# Substitutions in a nanobody modelled against CutA

The starting design is a 121-residue nanobody that sits across helices, strands and loops of the divalent-cation tolerance protein CutA from Alphaproteobacteria. All structures and binding changes described here are computed rather than measured.

Target sequence: MTKALLAYTTISDGEEARKLAHLLLTERIIACANILPPHQAIYRDDEDIHEGFEVGLLLKLLPDQETSLRAAIAKYHPYDIPAFLVWDAQTTTQFHEFLKTSCG

Starting design: QVQLVESGGGVVQPGRSLRLSCAASGFIESIYRMGWYRQAPGKQRELVARIYTDGDYINYADSVKGRFTISRDNSKNTMYLQMNSLKPEDTAVYYCAARLKGKFHPGELYWGQGTQVTVSS

The predicted pose of the binder on its target:
């Protein structure tokens, strides 16, 4: 098993998710984006609890691309402070080769 | 609060043109994108065109590409939809929408009241 990075963010709708995913792929920051089905989001906003809908975006990349991903999210994501969560992941050698040829 | 007022709808023959306008007022400084949606009787509301306030990105539904053009006049806080080569299937109520920039989550989404476009012989 070799190391990869899984990143997660949320965005307002599928068209925004596609736009962001294409930018990240075009800049070779990520190898793959999974745009998840819309989901209900329940969250605190100041003193109140709000409900809405968002789309989740799972991103697969190399660990050494995390800094570039953070910068791109800050630049292109439509929220001021979007969710940006990362996990270390183990993957197969063959899938890691895919990540290497797609990122950088 | 943001208010959106559409105008320019009407009845036209196939092949003709209409220009829709959407005037935005209120706390408009946080709007980061605007768009036109339409809803035909018995159908779901669908995106027609979307424009971002930086002006660099525009998105069109496949059914209107090459016929419709979205634009903004920043001096008037007004968005336009130029609709050329109109077809009967373009008949719908057209709605203007504006989304505010959100902080941690989606900003608020505002809608106009809609303007009817009817394309018939």
């Amino acid at each position: 098993m070799t190391k990869a990075l899984l990143a997660y963010t949320t965005i307002s709708d599928g068209e925004e998710a596609r736009k962001l995913a294409h930018l990240l792929l075009t800049e070779r920051i990520i190898a793959c984006a999974n745009i998840l089905p819309p989901h209900q989001a329940i969250y605190r906003d100041d003193e109140d609890i709000h409900e809405g809908f968002e789309v989740g975006l799972l991103l697969k990349l190399l660990p050494d691309q995390e800094t570039s991903l953070r910068a791109a999210i800050a630049k292109y994501h439509p929220y001021d402070i979007p969710a940006f969560l990362v996990w270390d992941a183990q993957t197969t050698t063959q899938f890691h080769e895919f990540l290497k040829t797609s990122c950088g | 609060q943001v208010q959106l007022v559409e105008s320019g709808g009407g009845v036209v023959q196939p092949g003709r043109s209409l220009r829709l306008s959407c005037a935005a007022s209120g706390f408009i400084e946080s709007i980061y994108r605007m768009g036109w949606y339409r809803q035909a009787p018995g159908k779901q509301r669908e995106l027609v065109a979307r424009i971002y306030t930086d002006g660099d990105y525009i998105n069109y539904a496949d059914s209107v590409k090459g016929r419709f053009t979205i634009s903004r006049d920043n001096s008037k806080n007004t968005m336009y939809l130029q609709m050329n080569s109109l077809k009967p299937e373009d008949t719908a109520v057209y709605y203007c929408a504006a989304r505010l920039k959100g902080k941690f989550h989606p900003g608020e989404l505002y809608w106009g009241q809609g303007t009817q476009v009817t394309v018939s012989s």

Numbering is sequential along each chain and follows no antibody scheme. The binder's CDR1 and CDR2 face target Ser12, the acidic Asp13, Glu15 and Glu16, and the basic Lys19. CDR3 pairs its backbone with target Asp80 and Ile81 and rests against target Ser12, Tyr43, Glu54 and Tyr79. Each design is made from, and compared with, the best so far, called the template.

## Y32N and K103H

The variant carrying Y32N in CDR1 and K103H in CDR3 is predicted to bind far less tightly than the template. Binder Tyr32 originally contacts target Glu16 and Pro78, while Lys103 forms backbone hydrogen bonds with target Asp80 and Ile81. The variant cannot be placed reliably, and neither substitution can be singled out.

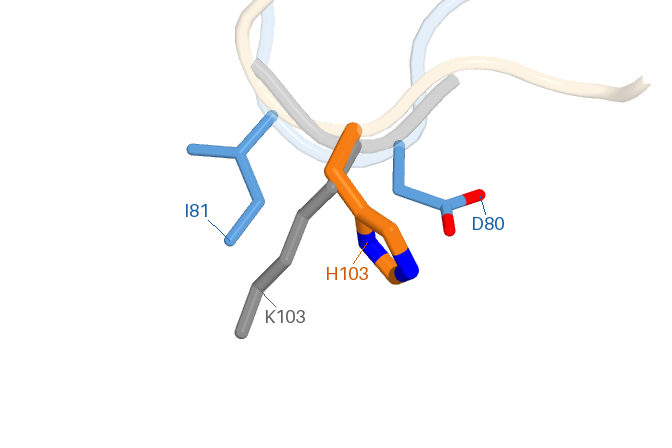
K103H, with the old side chain in gray, the new one in orange, and target Asp80 and Ile81 in blue. Throughout, dashed lines are the polar contacts of just the one model drawn; the text follows the consensus of the predictions, so the two can differ.

## K103Y

The predicted interface with K103Y is worse than the template's. Tyrosine keeps the backbone bonds and adds packing against target Asp80, while binder Lys101 loses its own packing there. That exchange does not clearly explain the decline.

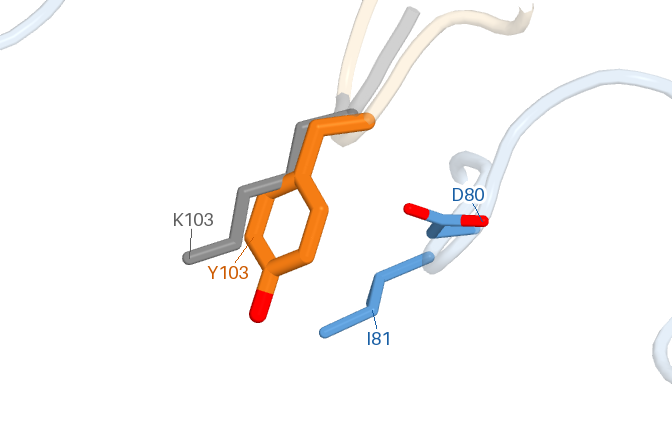
K103Y beside target Asp80 and Ile81.

## Y32K

When introduced into this binder, Y32K impairs predicted binding. The template's tyrosine hydrogen-bonds to target Glu16 and lies against Pro78, whereas the lysine variant has no dependable placement. A positive charge appears to be no replacement for the ring, even beside an acid.

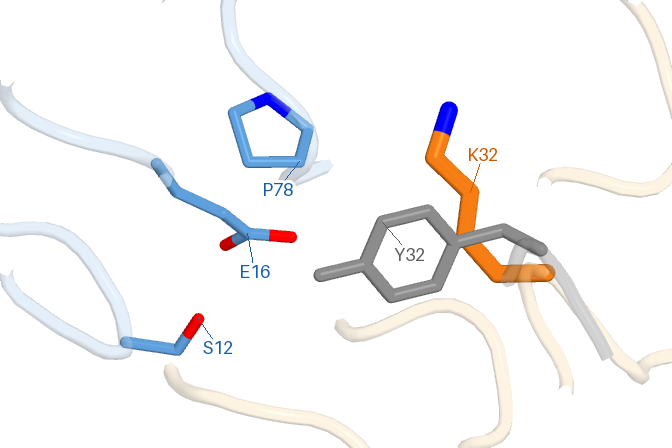
Y32K with target Ser12, Glu16 and Pro78.

## R33W

The main point about R33W is that it greatly strengthens the modelled interaction. In CDR1, Arg33 hydrogen-bonds to target Ser12 and forms salt bridges with Asp13 and Glu16. Tryptophan engages only Glu16, through packing and a hydrogen bond.

Binder Tyr32 and Tyr52 lose their hydrogen bonds to that glutamate, and Tyr52 its packing there. In return, binder Arg50 packs against target Glu15, and salt bridges join binder Asp54 to target Lys19 and binder Arg99 to target Asp13. The indole plausibly covers Glu16 while other residues take over the charge pairing. This design becomes the template.

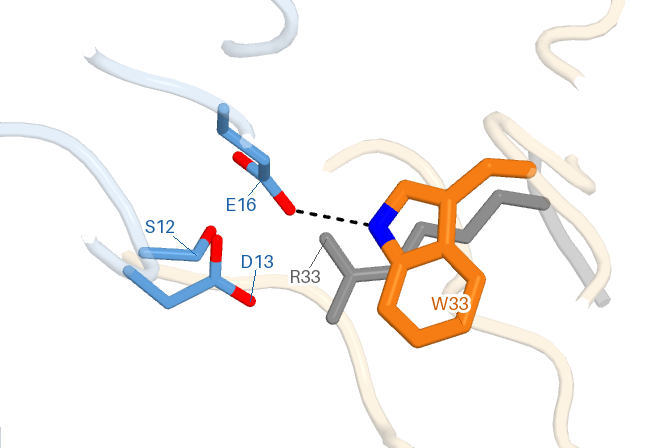
R33W with target Ser12, Asp13 and Glu16.

## F104L

Predicted affinity with F104L is essentially unaltered. Both side chains at this CDR3 position rest against target Ile81, suggesting that an aliphatic group serves as well as a ring. The template keeps Phe104.

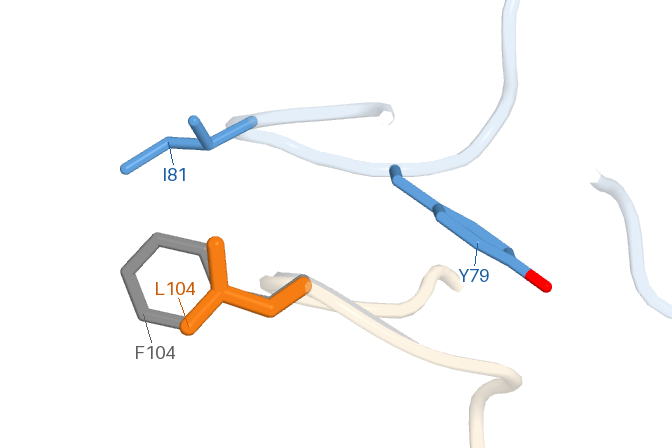
F104L near target Tyr79 and Ile81.

## Y57R

Assessed against the target, the Y57R variant is expected to bind far less strongly than the template. In CDR2, Tyr57 lies against target Lys19, which arginine only grazes, perhaps because both are positive. Binder Trp33 also loses its hold on target Glu16, and new contacts there from binder Arg50 and Tyr52 apparently fail to compensate.

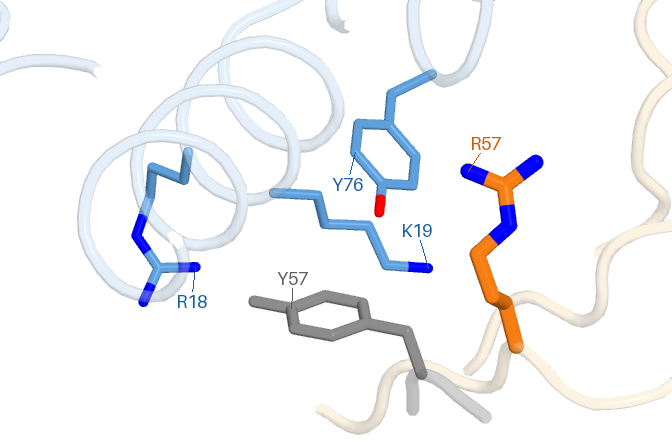
Y57R with target Arg18, Lys19 and Tyr76.

## G55S and I58T

The modelled complex with G55S and I58T is about as tight as the template's. Neither CDR2 position has a persistent target contact beforehand, and afterwards Ser55 merely brushes target Lys19. The pair is not carried forward.

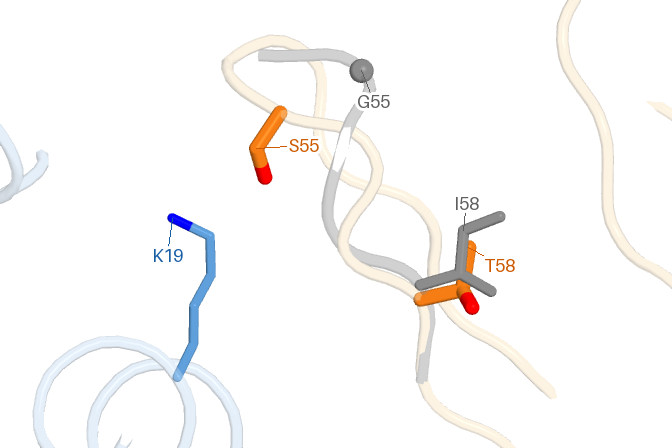
G55S and I58T with target Lys19.

## Y32L and Y52S

With Y32L and Y52S, the predicted interface is far worse than the template's. Binder Leu32 keeps contact with target Pro78 but loses Glu16, and binder Ser52 scarcely reaches target Lys19, against which the tyrosine packs. The salt bridge from binder Asp54 to that lysine also disappears. Removing both rings probably leaves the target helix poorly covered, although their separate costs are unknown.

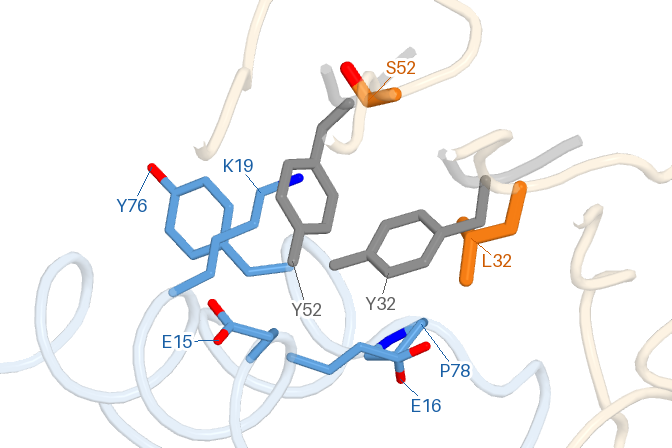
Y32L and Y52S with target Glu15, Glu16, Lys19, Tyr76 and Pro78.

## I58T

Introduced alone, I58T has no appreciable effect on predicted binding. Neither isoleucine nor the more polar threonine makes lasting contact with the target, and the template retains Ile58.

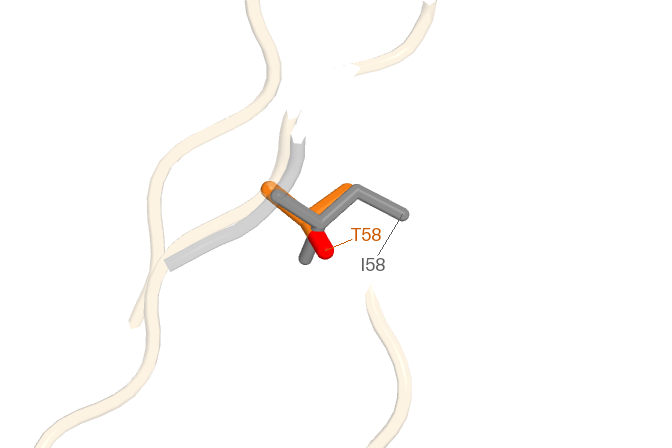
I58T, with no target residue close enough to be drawn.

## G102I

The central finding for G102I is that it greatly weakens the modelled interaction. In CDR3, Gly102 bonds backbone to backbone with target Pro78 and Asp80. Isoleucine loses the Pro78 bond and packs against target Tyr79, which binder Pro106 no longer contacts. A branched side chain probably prevents the close backbone fit that glycine allows.

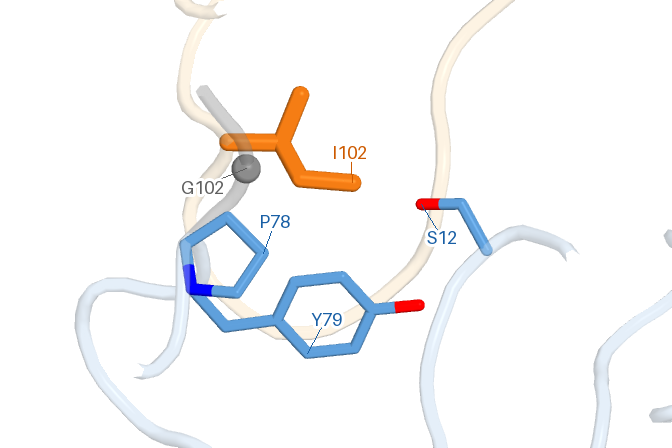
G102I with target Ser12, Pro78 and Tyr79.

## Y57R and P106A

Predicted affinity with Y57R and P106A is compromised. Binder Arg57 replaces ring packing with a like charge near target Lys19, and binder Trp33 again loses target Glu16. In CDR3, Ala106 still touches target Ser12 but exchanges proline's packing against target Glu54 and Tyr79 for backbone hydrogen bonds. The decline is smaller than with Y57R alone, so alanine may soften it.

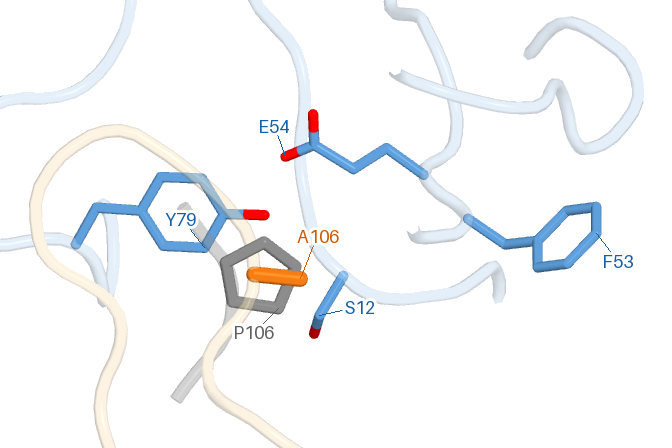
P106A with target Ser12, Phe53, Glu54 and Tyr79.

## K103R

The K103R variant is computed to bind about as strongly as the template. Both basic residues bond to target Asp80 and Ile81 through the backbone, which the substitution preserves. Binder Lys103 stays.

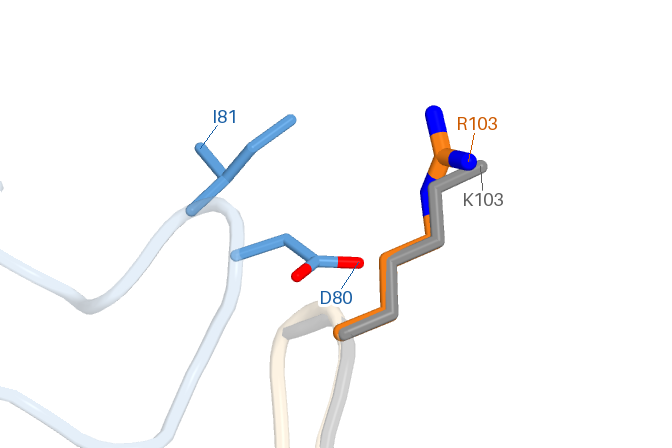
K103R beside target Asp80 and Ile81.

## G55S and Y57W

The complex with G55S and Y57W is predicted to be tighter than the template's. Binder Ser55 just brushes target Lys19, while binder Trp57 keeps tyrosine's packing against that lysine and extends to target His22. Because G55S is neutral alongside I58T, the broader ring is the likelier source of the gain, though it is not tested alone. Both substitutions enter the template.

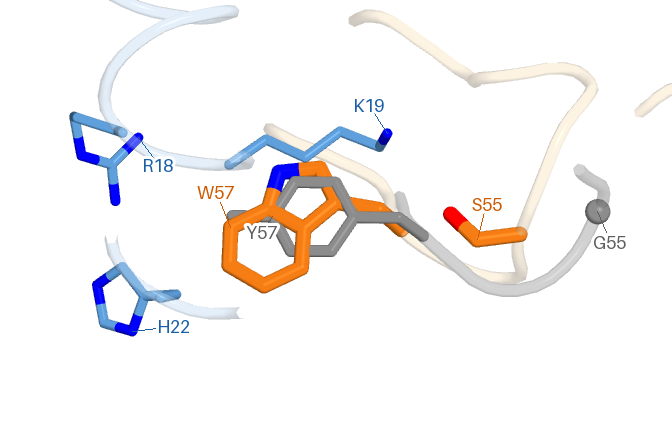
Y57W and G55S with target Arg18, Lys19 and His22.

## K103Y on the current template

Here the predicted interface with K103Y is about equal to the template's, and the substitution is not kept. Tyrosine preserves the backbone bonds to target Asp80 and Ile81 and packs against both. Since it is unfavorable in the starting design, its effect seems to depend on the surrounding interface.

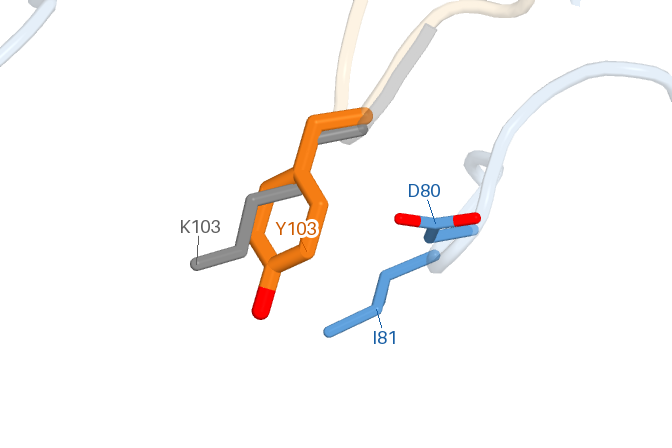
K103Y with target Asp80 and Ile81.

## W33Y and F104A

Introduced together, W33Y and F104A severely impair predicted binding. Binder Tyr33 still lies against target Glu16 but lacks tryptophan's hydrogen bond, while binder Ala104 hardly reaches target Ile81, the partner of phenylalanine. The lost polar bond, the reduced hydrophobic contact or both could be responsible.

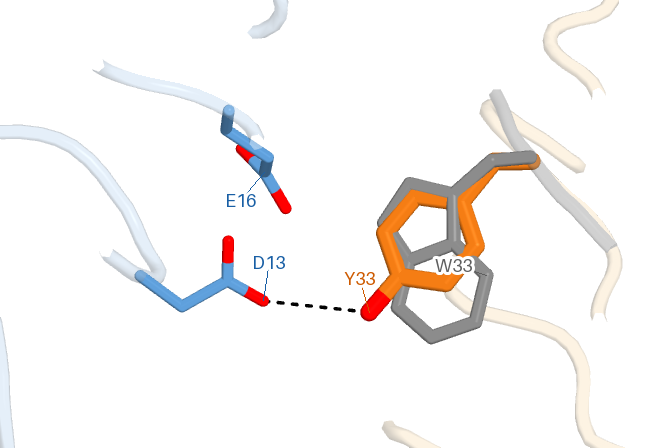
W33Y with target Asp13 and Glu16.

## P106R

The point to note about P106R is that it leaves the modelled binding much as it is. Arginine keeps packing against target Ser12 and Tyr79, reaches target Gly52 and Phe53, and hydrogen-bonds to the Phe53 backbone. Its own backbone bonds to target Glu54 and Tyr79. The cost of ordering a flexible residue may offset these gains, and the template keeps Pro106.

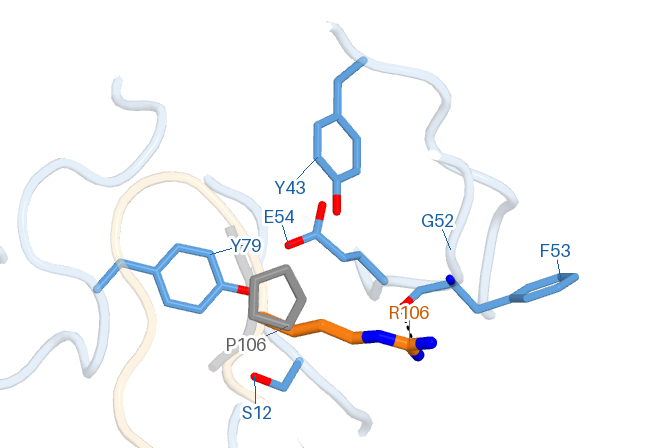
P106R with target Ser12, Tyr43, Gly52, Phe53, Glu54 and Tyr79.

## Y52F

Predicted affinity with Y52F is reduced. Phenylalanine retains the packing against target Lys19 and adds contact with Glu16, so the contacts do not explain the loss. The hydroxyl may simply suit these charged surroundings better than a bare ring.

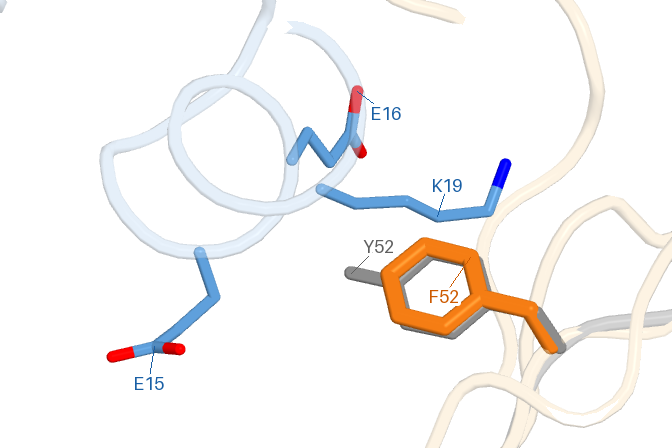
Y52F with target Glu15, Glu16 and Lys19.

## G102Y and F104Y

Assessed against the target, the variant with G102Y and F104Y is expected to bind less strongly than the template. Binder Tyr104 preserves packing against target Ile81. Binder Tyr102 gains packing and a hydrogen bond with target Asp45 but loses the backbone bond to Pro78. This echoes G102I, although the two substitutions are not separated.

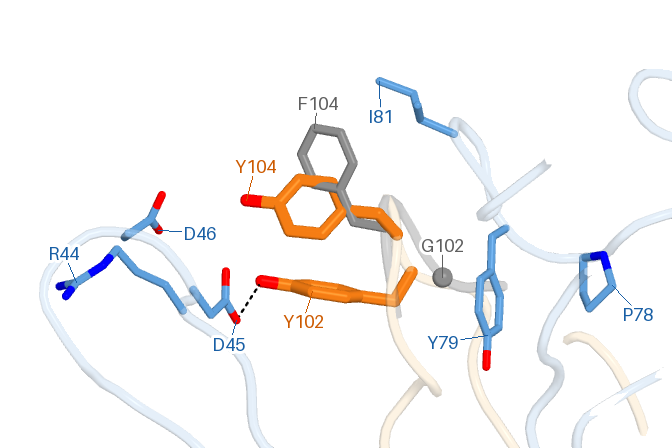
G102Y and F104Y with target Asp45, Pro78, Tyr79, Ile81 and neighbors.

## Y52H and D54N

The modelled complex with Y52H and D54N is far less tight than the template's. Binder His52 trades packing against target Lys19 for a hydrogen bond to Glu16, and neutral Asn54 in CDR2 cannot keep the salt bridge to that lysine. Binder Tyr32 and Trp33 also lose packing against target Glu16. The pair appears to loosen the grip on the whole helix.

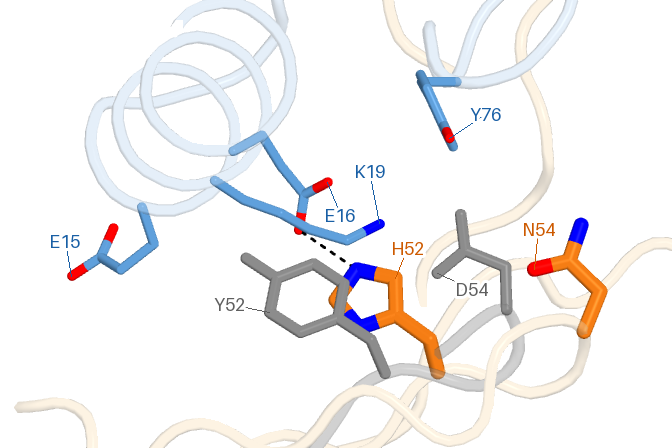
Y52H and D54N with target Glu15, Glu16, Lys19 and Tyr76.

## R33W, G55S and Y57W together

The best design overall carries R33W, G55S and Y57W. It is predicted to bind far better than the starting design, and its interface is modelled with confidence.

Final design: QVQLVESGGGVVQPGRSLRLSCAASGFIESIYWMGWYRQAPGKQRELVARIYTDSDWINYADSVKGRFTISRDNSKNTMYLQMNSLKPEDTAVYYCAARLKGKFHPGELYWGQGTQVTVSS

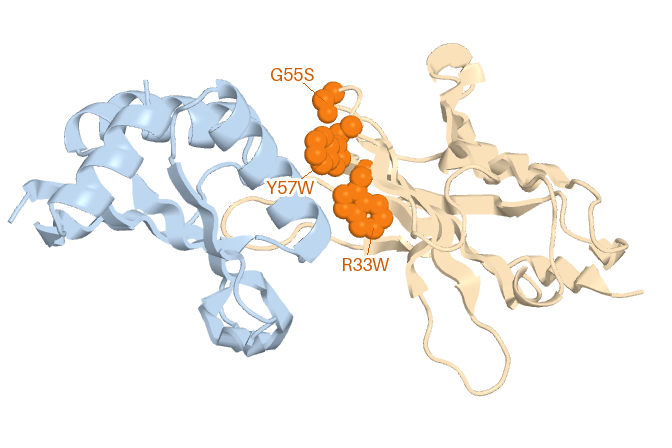
The final complex, with the target in pale blue, the binder in pale orange and the side chains that differ from the start as orange spheres.

## What CutA asks of a binder

Along the target helix, the predictions favor broad aromatic side chains with polar groups. Binder Trp33 and Tyr32 cover target Glu16, binder Tyr52 and Trp57 lie against target Lys19, and Trp57 also reaches target His22. Complementary charges surround these rings, pairing binder Arg50, Asp54 and Arg99 with target Asp13, Lys19 and Glu16, respectively, in the final design.

Along the target loop from Pro78 to Ile81, they favor backbone pairing, with glycine at binder position 102 and a sizeable hydrophobic residue, phenylalanine or leucine, at 104. Binder positions 58, 103 and 106 tolerate some change without clear benefit. In the binder, the predictions argue against arginine at 57, a bulky residue at 102, and the loss of either the ring at 32 or the hydroxyl at 52.